# Designing a minibinder against an XRE family transcriptional regulator

The target is a bacterial XRE family transcriptional regulator.

Target sequence: MKNFKGSMSMSEAVRRMVDDSGLPLKAIAAETGKGYTTLYRELDSEDDGAKIGVDTLPLLIRACCGDAPQEPPLPLVVLAARFGFRLVSDDVQPDKDDVRDECLDDGQALAAFHRAVREGKANPHTIEQMATELATEIAETSAAYASEWERQNRELQ

Starting binder sequence: MFSLERIKAFAKGMSRAEQIDILESQLDYDQSRVRKGAYEPGSEEHRDAKEYIEEIKRELRRLKA

None of these binders has been made or tested; their structures and binding effects are all predictions.

## The first helix and the target's Pro24

What happens with phenylalanine in place of Ile7 and glutamate in place of Phe10, both in the binder's first helix?

Prediction: The variant is a much poorer predicted binder than the starting design, which remains the baseline. Both original side chains rest on the target's Pro24, and Phe10 also meets its Ala27. The variant has no reliable placement on the target. A charge on this nonpolar patch is a plausible cause, though the two mutations are not separated.

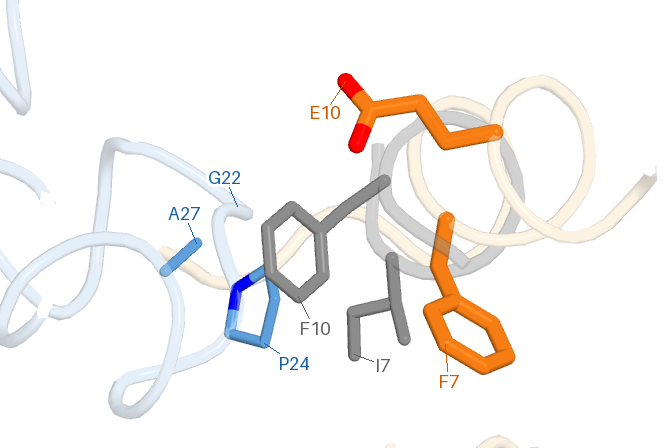
Phenylalanine in place of Ile7 and glutamate in place of Phe10, overlaid on the baseline pose, with old side chains gray, new ones orange, and target Gly22, Pro24 and Ala27 blue. Throughout, dashed lines are the polar contacts of just the one model drawn; some don't hold up in repeat predictions, and the text doesn't count them.

How does the binder fare with proline in place of Ile7 and, in its second helix, aspartate in place of Gln26?

Prediction: This pair is computed to be strongly unfavorable. In the baseline, both residues touch target Pro24, and Gln26 hydrogen-bonds to the backbone of target Leu25. The variant's binding geometry is uncertain. Proline may distort the first helix, and aspartate lacks glutamine's side-chain hydrogen-bond donor, so either could contribute.

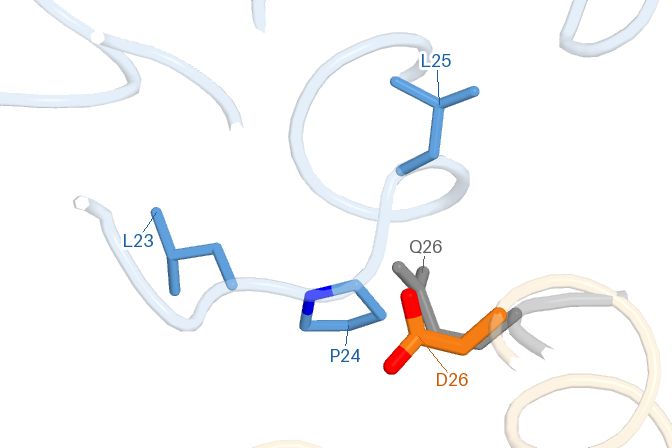
Aspartate in place of Gln26, overlaid on the baseline pose beside target Leu23, Pro24 and Leu25.

## The second helix and its surroundings

What follows from glutamate in place of Asp21 in the binder's second helix, with aspartate in place of Glu40 in the following loop?

Prediction: The design is predicted to bind worse. Residue 21 forms a salt bridge with target Lys26 before and after, while residue 40 has no consistent target partner in either form. The contacts do not explain the loss.

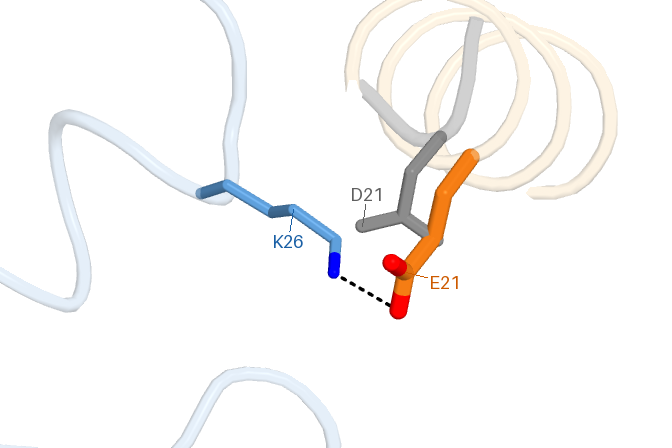
Glutamate in place of Asp21, next to target Lys26.

Farther along the second helix, what about glutamate in place of Arg33 and histidine in place of Lys36?

Prediction: Together they are predicted to be deleterious. Arg33 forms a salt bridge with target Asp19, despite lying against the like-charged target Arg15. Lys36 pairs with target Asp44 and touches target Glu46. The new contacts cannot be assigned reliably, but removing two positive charges from acidic partners probably weakens the attraction.

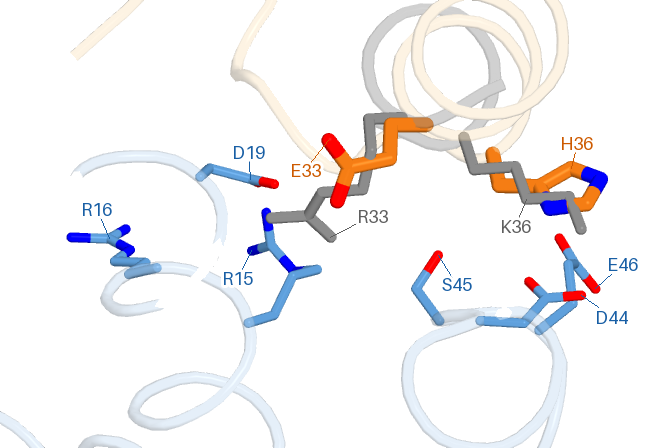
Glutamate in place of Arg33 and histidine in place of Lys36, with target Arg15, Arg16, Asp19, Asp44, Ser45 and Glu46.

Suppose the same helix has valine in place of Tyr29 and phenylalanine in place of Ser32. What then?

Prediction: Predicted binding is far worse. Tyr29 lies against the target's Leu25, Tyr40 and Leu43, whereas Ser32 only grazes that Tyr40. No dependable complex emerges for the variant. Valine may be too short to cover the hydrophobic patch, and phenylalanine may crowd its edge.

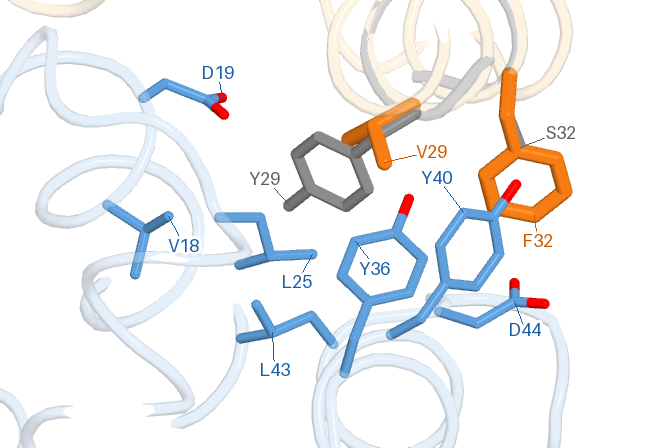
Valine in place of Tyr29 and phenylalanine in place of Ser32, overlaid on the baseline pose near target residues including Leu25, Tyr40 and Leu43.

## Polar positions on both helices

What does aspartate in place of Glu5 do in the binder's first helix?

Prediction: The mutation is computed to be favorable, and it joins the baseline. It keeps the negative charge and shortens the side chain by one carbon. Neither residue makes a lasting contact with the target, so the interface offers no direct explanation.

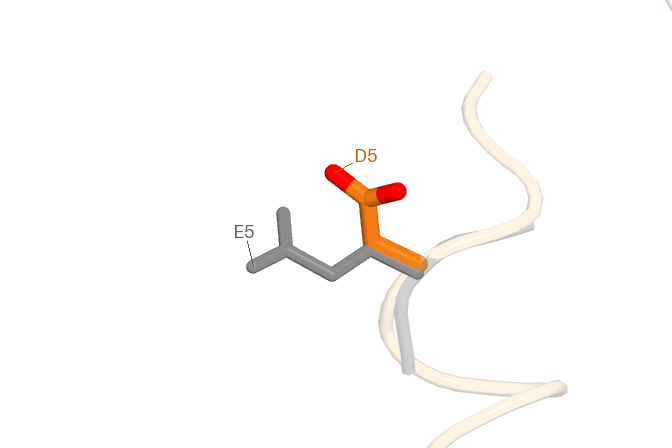
Aspartate in place of Glu5, with no target residue near enough to be drawn.

How does this baseline respond to aspartate in place of Gln26 alone?

Prediction: It becomes a much poorer predicted binder. Glutamine contacts target Pro24 and bonds to the backbone of target Leu25; with aspartate, the binder has no well-defined position. This trial isolates the mutation, suggesting that a shorter, charged side chain is hard to accommodate in this particular sequence.

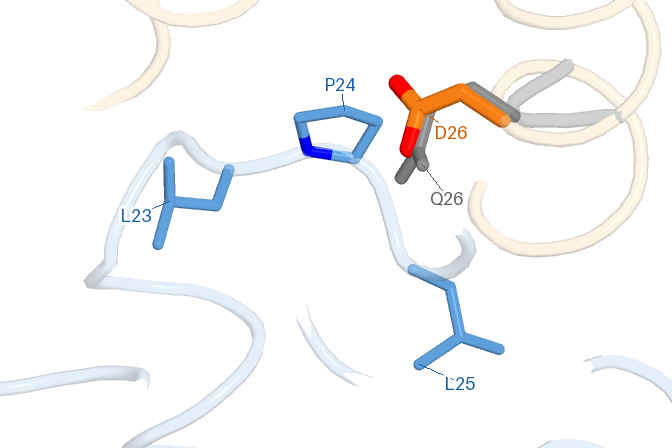
Aspartate in place of Gln26, beside target Leu23, Pro24 and Leu25.

What is the effect of threonine in place of Asp28 and arginine in place of Lys36, both in the second helix?

Prediction: The combination is computed to be unfavorable. Asp28 hydrogen-bonds to target Tyr40, whereas threonine simply leans against it. Arg36 keeps the salt bridge to target Asp44 and adds one to target Glu46, and binder Tyr29 gains a hydrogen bond to target Asp19. These contacts do not readily account for the decline, although exposed salt bridges often contribute little because water competes for the charges.

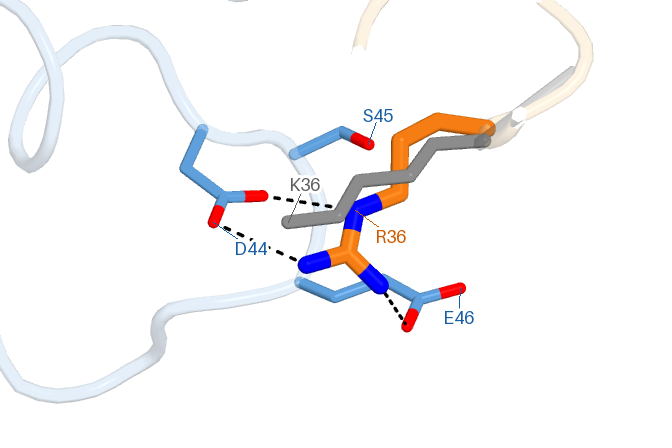
Arginine in place of Lys36, with target Asp44, Ser45 and Glu46.

What if the binder carries lysine in place of Phe2, in its opening loop, and arginine in place of Asp30, in its second helix?

Prediction: This design is predicted to bind better, and both mutations enter the baseline. Asp30 sits close to another negative charge, target Asp19. Arginine instead lies against that residue, forms a salt bridge with it and hydrogen-bonds to its backbone. The backbone of binder Ala38 also gains a bond to target Arg16. Position 2 has no stable contact in either form, so turning repulsion into attraction is the likelier explanation, though the trial does not isolate it.

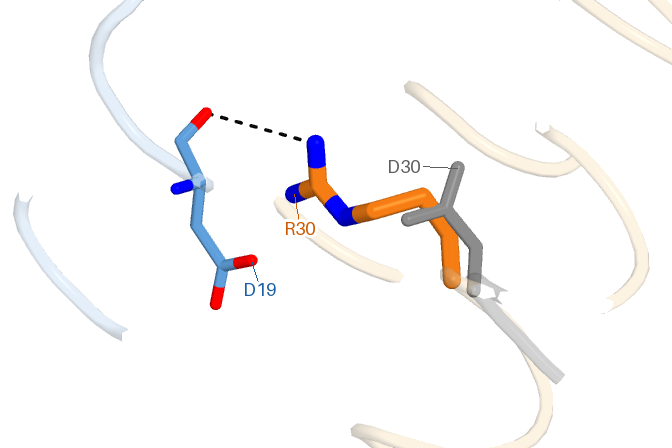
Arginine in place of Asp30, next to target Asp19.

## Around the target's Asp19 and its neighboring loop

What comes of threonine in place of Ile22 in the binder's second helix?

Prediction: The mutation is predicted to be deleterious. Isoleucine sits against target Pro24, while threonine only brushes target Lys26. Binder Phe10 picks up a contact with that lysine, but this apparently does not make up for the lost nonpolar cover on the proline ring.

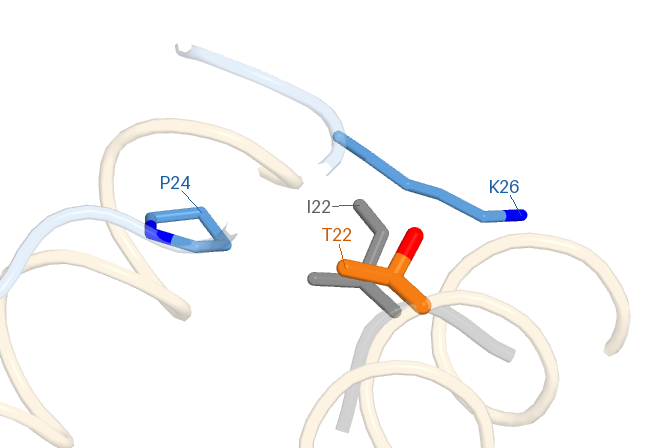
Threonine in place of Ile22, near target Pro24 and Lys26.

How do tyrosine in place of Arg6, in the first helix, and glutamate in place of Arg33, in the second, act together?

Prediction: They are computed to be highly unfavorable. Arg6 bonds to the backbone of target Ser21 and lies along target Gly22 and Leu23. Arg33 now bridges to target Glu12 and Asp19, with target Arg15 and Arg16 nearby. The variant cannot be placed with confidence. Both trials containing Glu33 lose ground, hinting that the acidic neighbors matter more than the basic ones, but each includes another mutation.

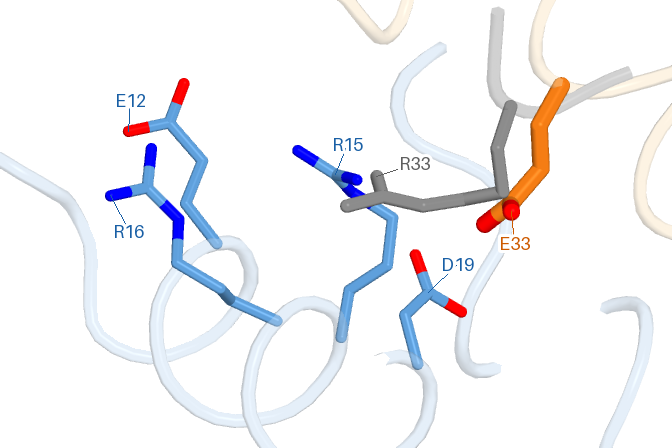
Glutamate in place of Arg33, among target Glu12, Arg15, Arg16 and Asp19.

What should we expect from arginine in place of Tyr29, with tryptophan in place of Tyr52 in the binder's third helix?

Prediction: The variant is predicted to bind far worse. Tyr29 covers the target's Leu25, Tyr40 and Leu43, and Tyr52 just reaches its Gly22. The modelled complex is too uncertain to show what replaces these contacts. Charge on the hydrophobic patch, added bulk near the target loop, or both could be responsible.

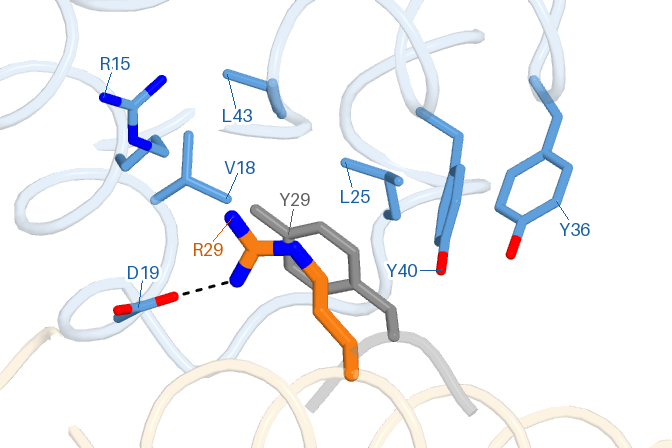
Arginine in place of Tyr29, with target residues including Asp19, Leu25, Tyr40 and Leu43.

What about lysine in place of Arg6 and glutamine in place of Arg30, on the binder's first and second helices?

Prediction: The pair is predicted to be neutral, and the baseline is kept. Lys6 reproduces arginine's contacts with target Ser21, Gly22 and Leu23. Gln30 gives up the salt bridge to target Asp19 but still hydrogen-bonds to it. Elsewhere, binder Lys2 gains contact with that aspartate, including a bond to its backbone, and binder Phe10 meets target Lys26, while binder Glu45 loses a salt bridge to target Arg16. Gains and losses may roughly cancel.

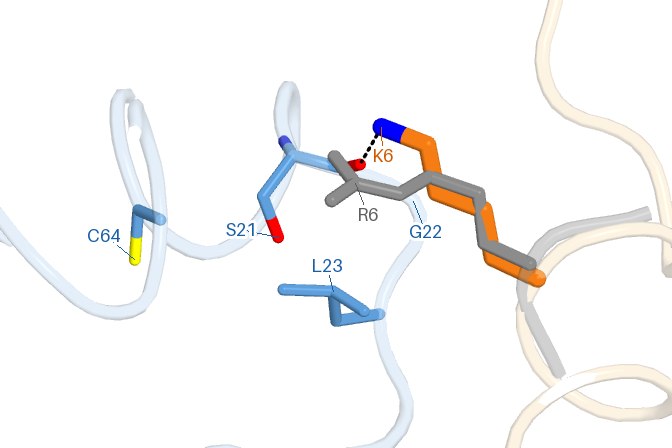
Lysine in place of Arg6, beside target Ser21, Gly22, Leu23 and Cys64.

What does glycine in place of Ser25 do in the second helix?

Prediction: It gives a poorer predicted binder. The backbone hydrogen bond to target Tyr36 survives, but serine's close fit against target Lys26 and Tyr36 is gone, and binder Gln26 loses touch with target Pro24. Even a small side chain seems useful here, and glycine's flexibility may also loosen the helix.

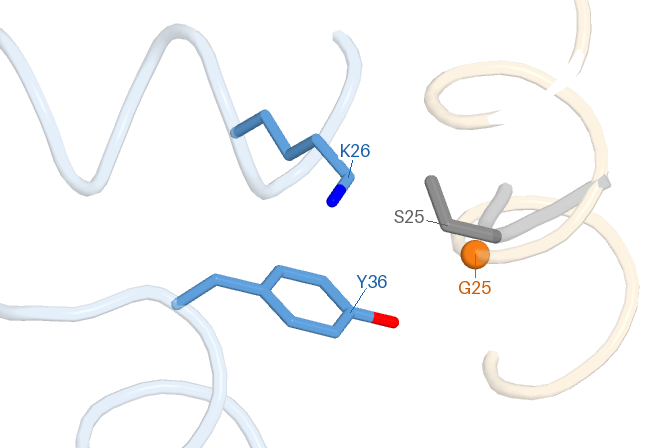
Glycine in place of Ser25, with target Lys26 and Tyr36.

## The target's nonpolar patches and their edges

How does the binder fare with tryptophan in place of Ile7 and aspartate in place of Gln26?

Prediction: The pair is predicted to be beneficial, and both mutations pass into the baseline. Trp7 keeps the contact with target Pro24 and adds a backbone-to-backbone hydrogen bond with target Gly22. Asp26, like glutamine, touches target Pro24 and bonds to the backbone of target Leu25. Binder Arg6 leaves target Gly22 and gains bonds to the backbone of target Ala63 and Cys64. Binder Phe10 trades target Pro24 for Leu23, and binder Asp28 loses its bond to target Tyr40.

Asp26 alone is computed to be strongly unfavorable in an earlier baseline, so context matters. The large indole ring may reseat the first helix in a way that accommodates aspartate, but Lys2 and Arg30 are also present now, and tryptophan cannot take sole credit.

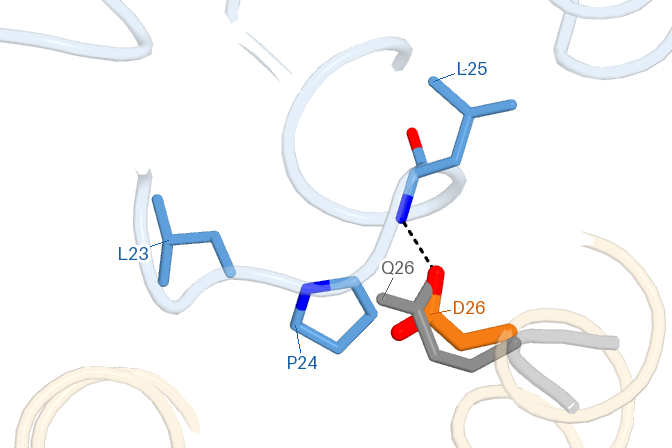
Aspartate in place of Gln26, alongside target Leu23, Pro24 and Leu25.

On this baseline, what results from arginine in place of Tyr29 and asparagine in place of Lys36?

Prediction: Computed binding is about the same, so neither mutation is retained. Arg29 preserves tyrosine's contacts with target Leu25 and Tyr40 and adds a salt bridge to target Asp19. Asn36 loses the bridges to target Asp44 and Glu46, only skimming the latter. Binder Lys2, Arg33 and Tyr52 gain contacts with target Asp20, Asp19 and Gly22, respectively, while binder Trp7, Phe10 and Ser25 give some up. Arginine can evidently fit at position 29, so its earlier result may reflect the accompanying Trp52 or the different baseline.

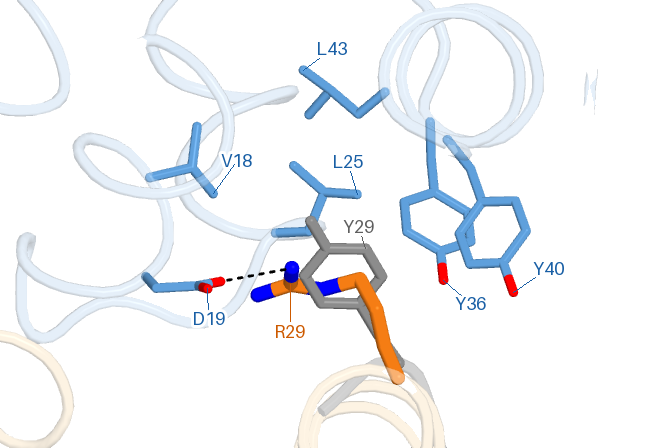
Arginine in place of Tyr29, near target Val18, Asp19, Leu25, Tyr36, Tyr40 and Leu43.

What happens with aspartate in place of Phe10 in the first helix and glutamate in place of Asp21 in the second?

Prediction: This design is predicted to bind much worse. Phe10 rests on the target's Leu23, Ala27 and Glu31, and Asp21 pairs with its Lys26. The variant has no trustworthy bound arrangement. Aspartate at position 10 would remove a nonpolar ring and put a negative charge near target Glu31, although Glu21 also appears in an earlier unfavorable pair and may share the blame.

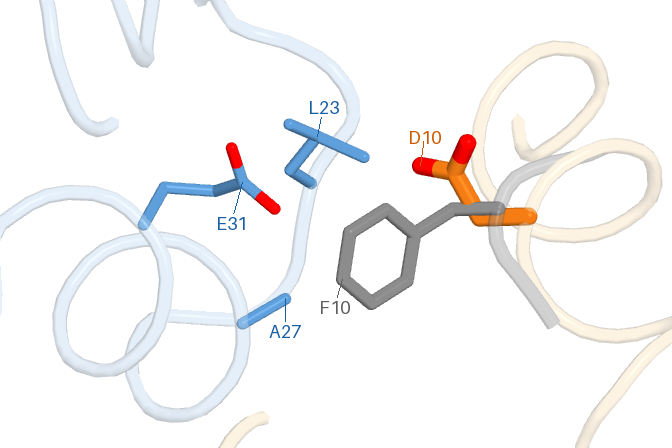
Aspartate in place of Phe10, overlaid on the baseline pose with target Leu23, Ala27 and Glu31.

## The interface as a whole

The best design carries Lys2, Asp5, Trp7, Asp26 and Arg30, and is a far better predicted binder than the starting design, with a confidently modelled interface.

Final binder sequence: MKSLDRWKAFAKGMSRAEQIDILESDLDYRQSRVRKGAYEPGSEEHRDAKEYIEEIKRELRRLKA

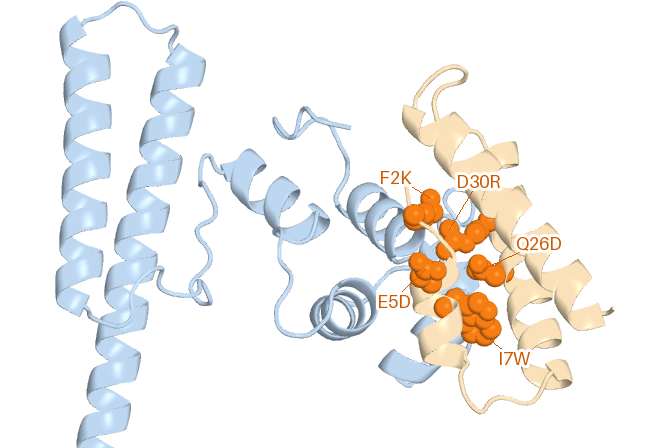
The whole final complex, with the target pale blue, the binder pale orange, and side chains that differ from the start as orange spheres.

What does this target want from a binder? The predictions favor nonpolar cover for the target's Leu23, Pro24 and Ala27, supplied by binder Trp7, Phe10 and Ile22. Nearby, they favor binder Asp21 opposite target Lys26, serine over glycine at position 25, and a residue at 26 that bonds to the backbone of target Leu25. Aspartate is favored there only in a design that also has Trp7. Position 29 appears to need a long or aromatic side chain across target Leu25 and Tyr40.

Toward the target's acidic residues, the predictions favor positive side chains at binder positions 30, 33 and 36, although glutamine at 30 and asparagine at 36 are each tolerated within a pair of mutations. Arginine or lysine at position 6 supplies hydrogen bonding to the target backbone. The choices to avoid, inferred mostly from paired mutations, are acidic residues at binder positions 10, 30 and 33, proline at 7, and smaller side chains at 22, 25 and 29.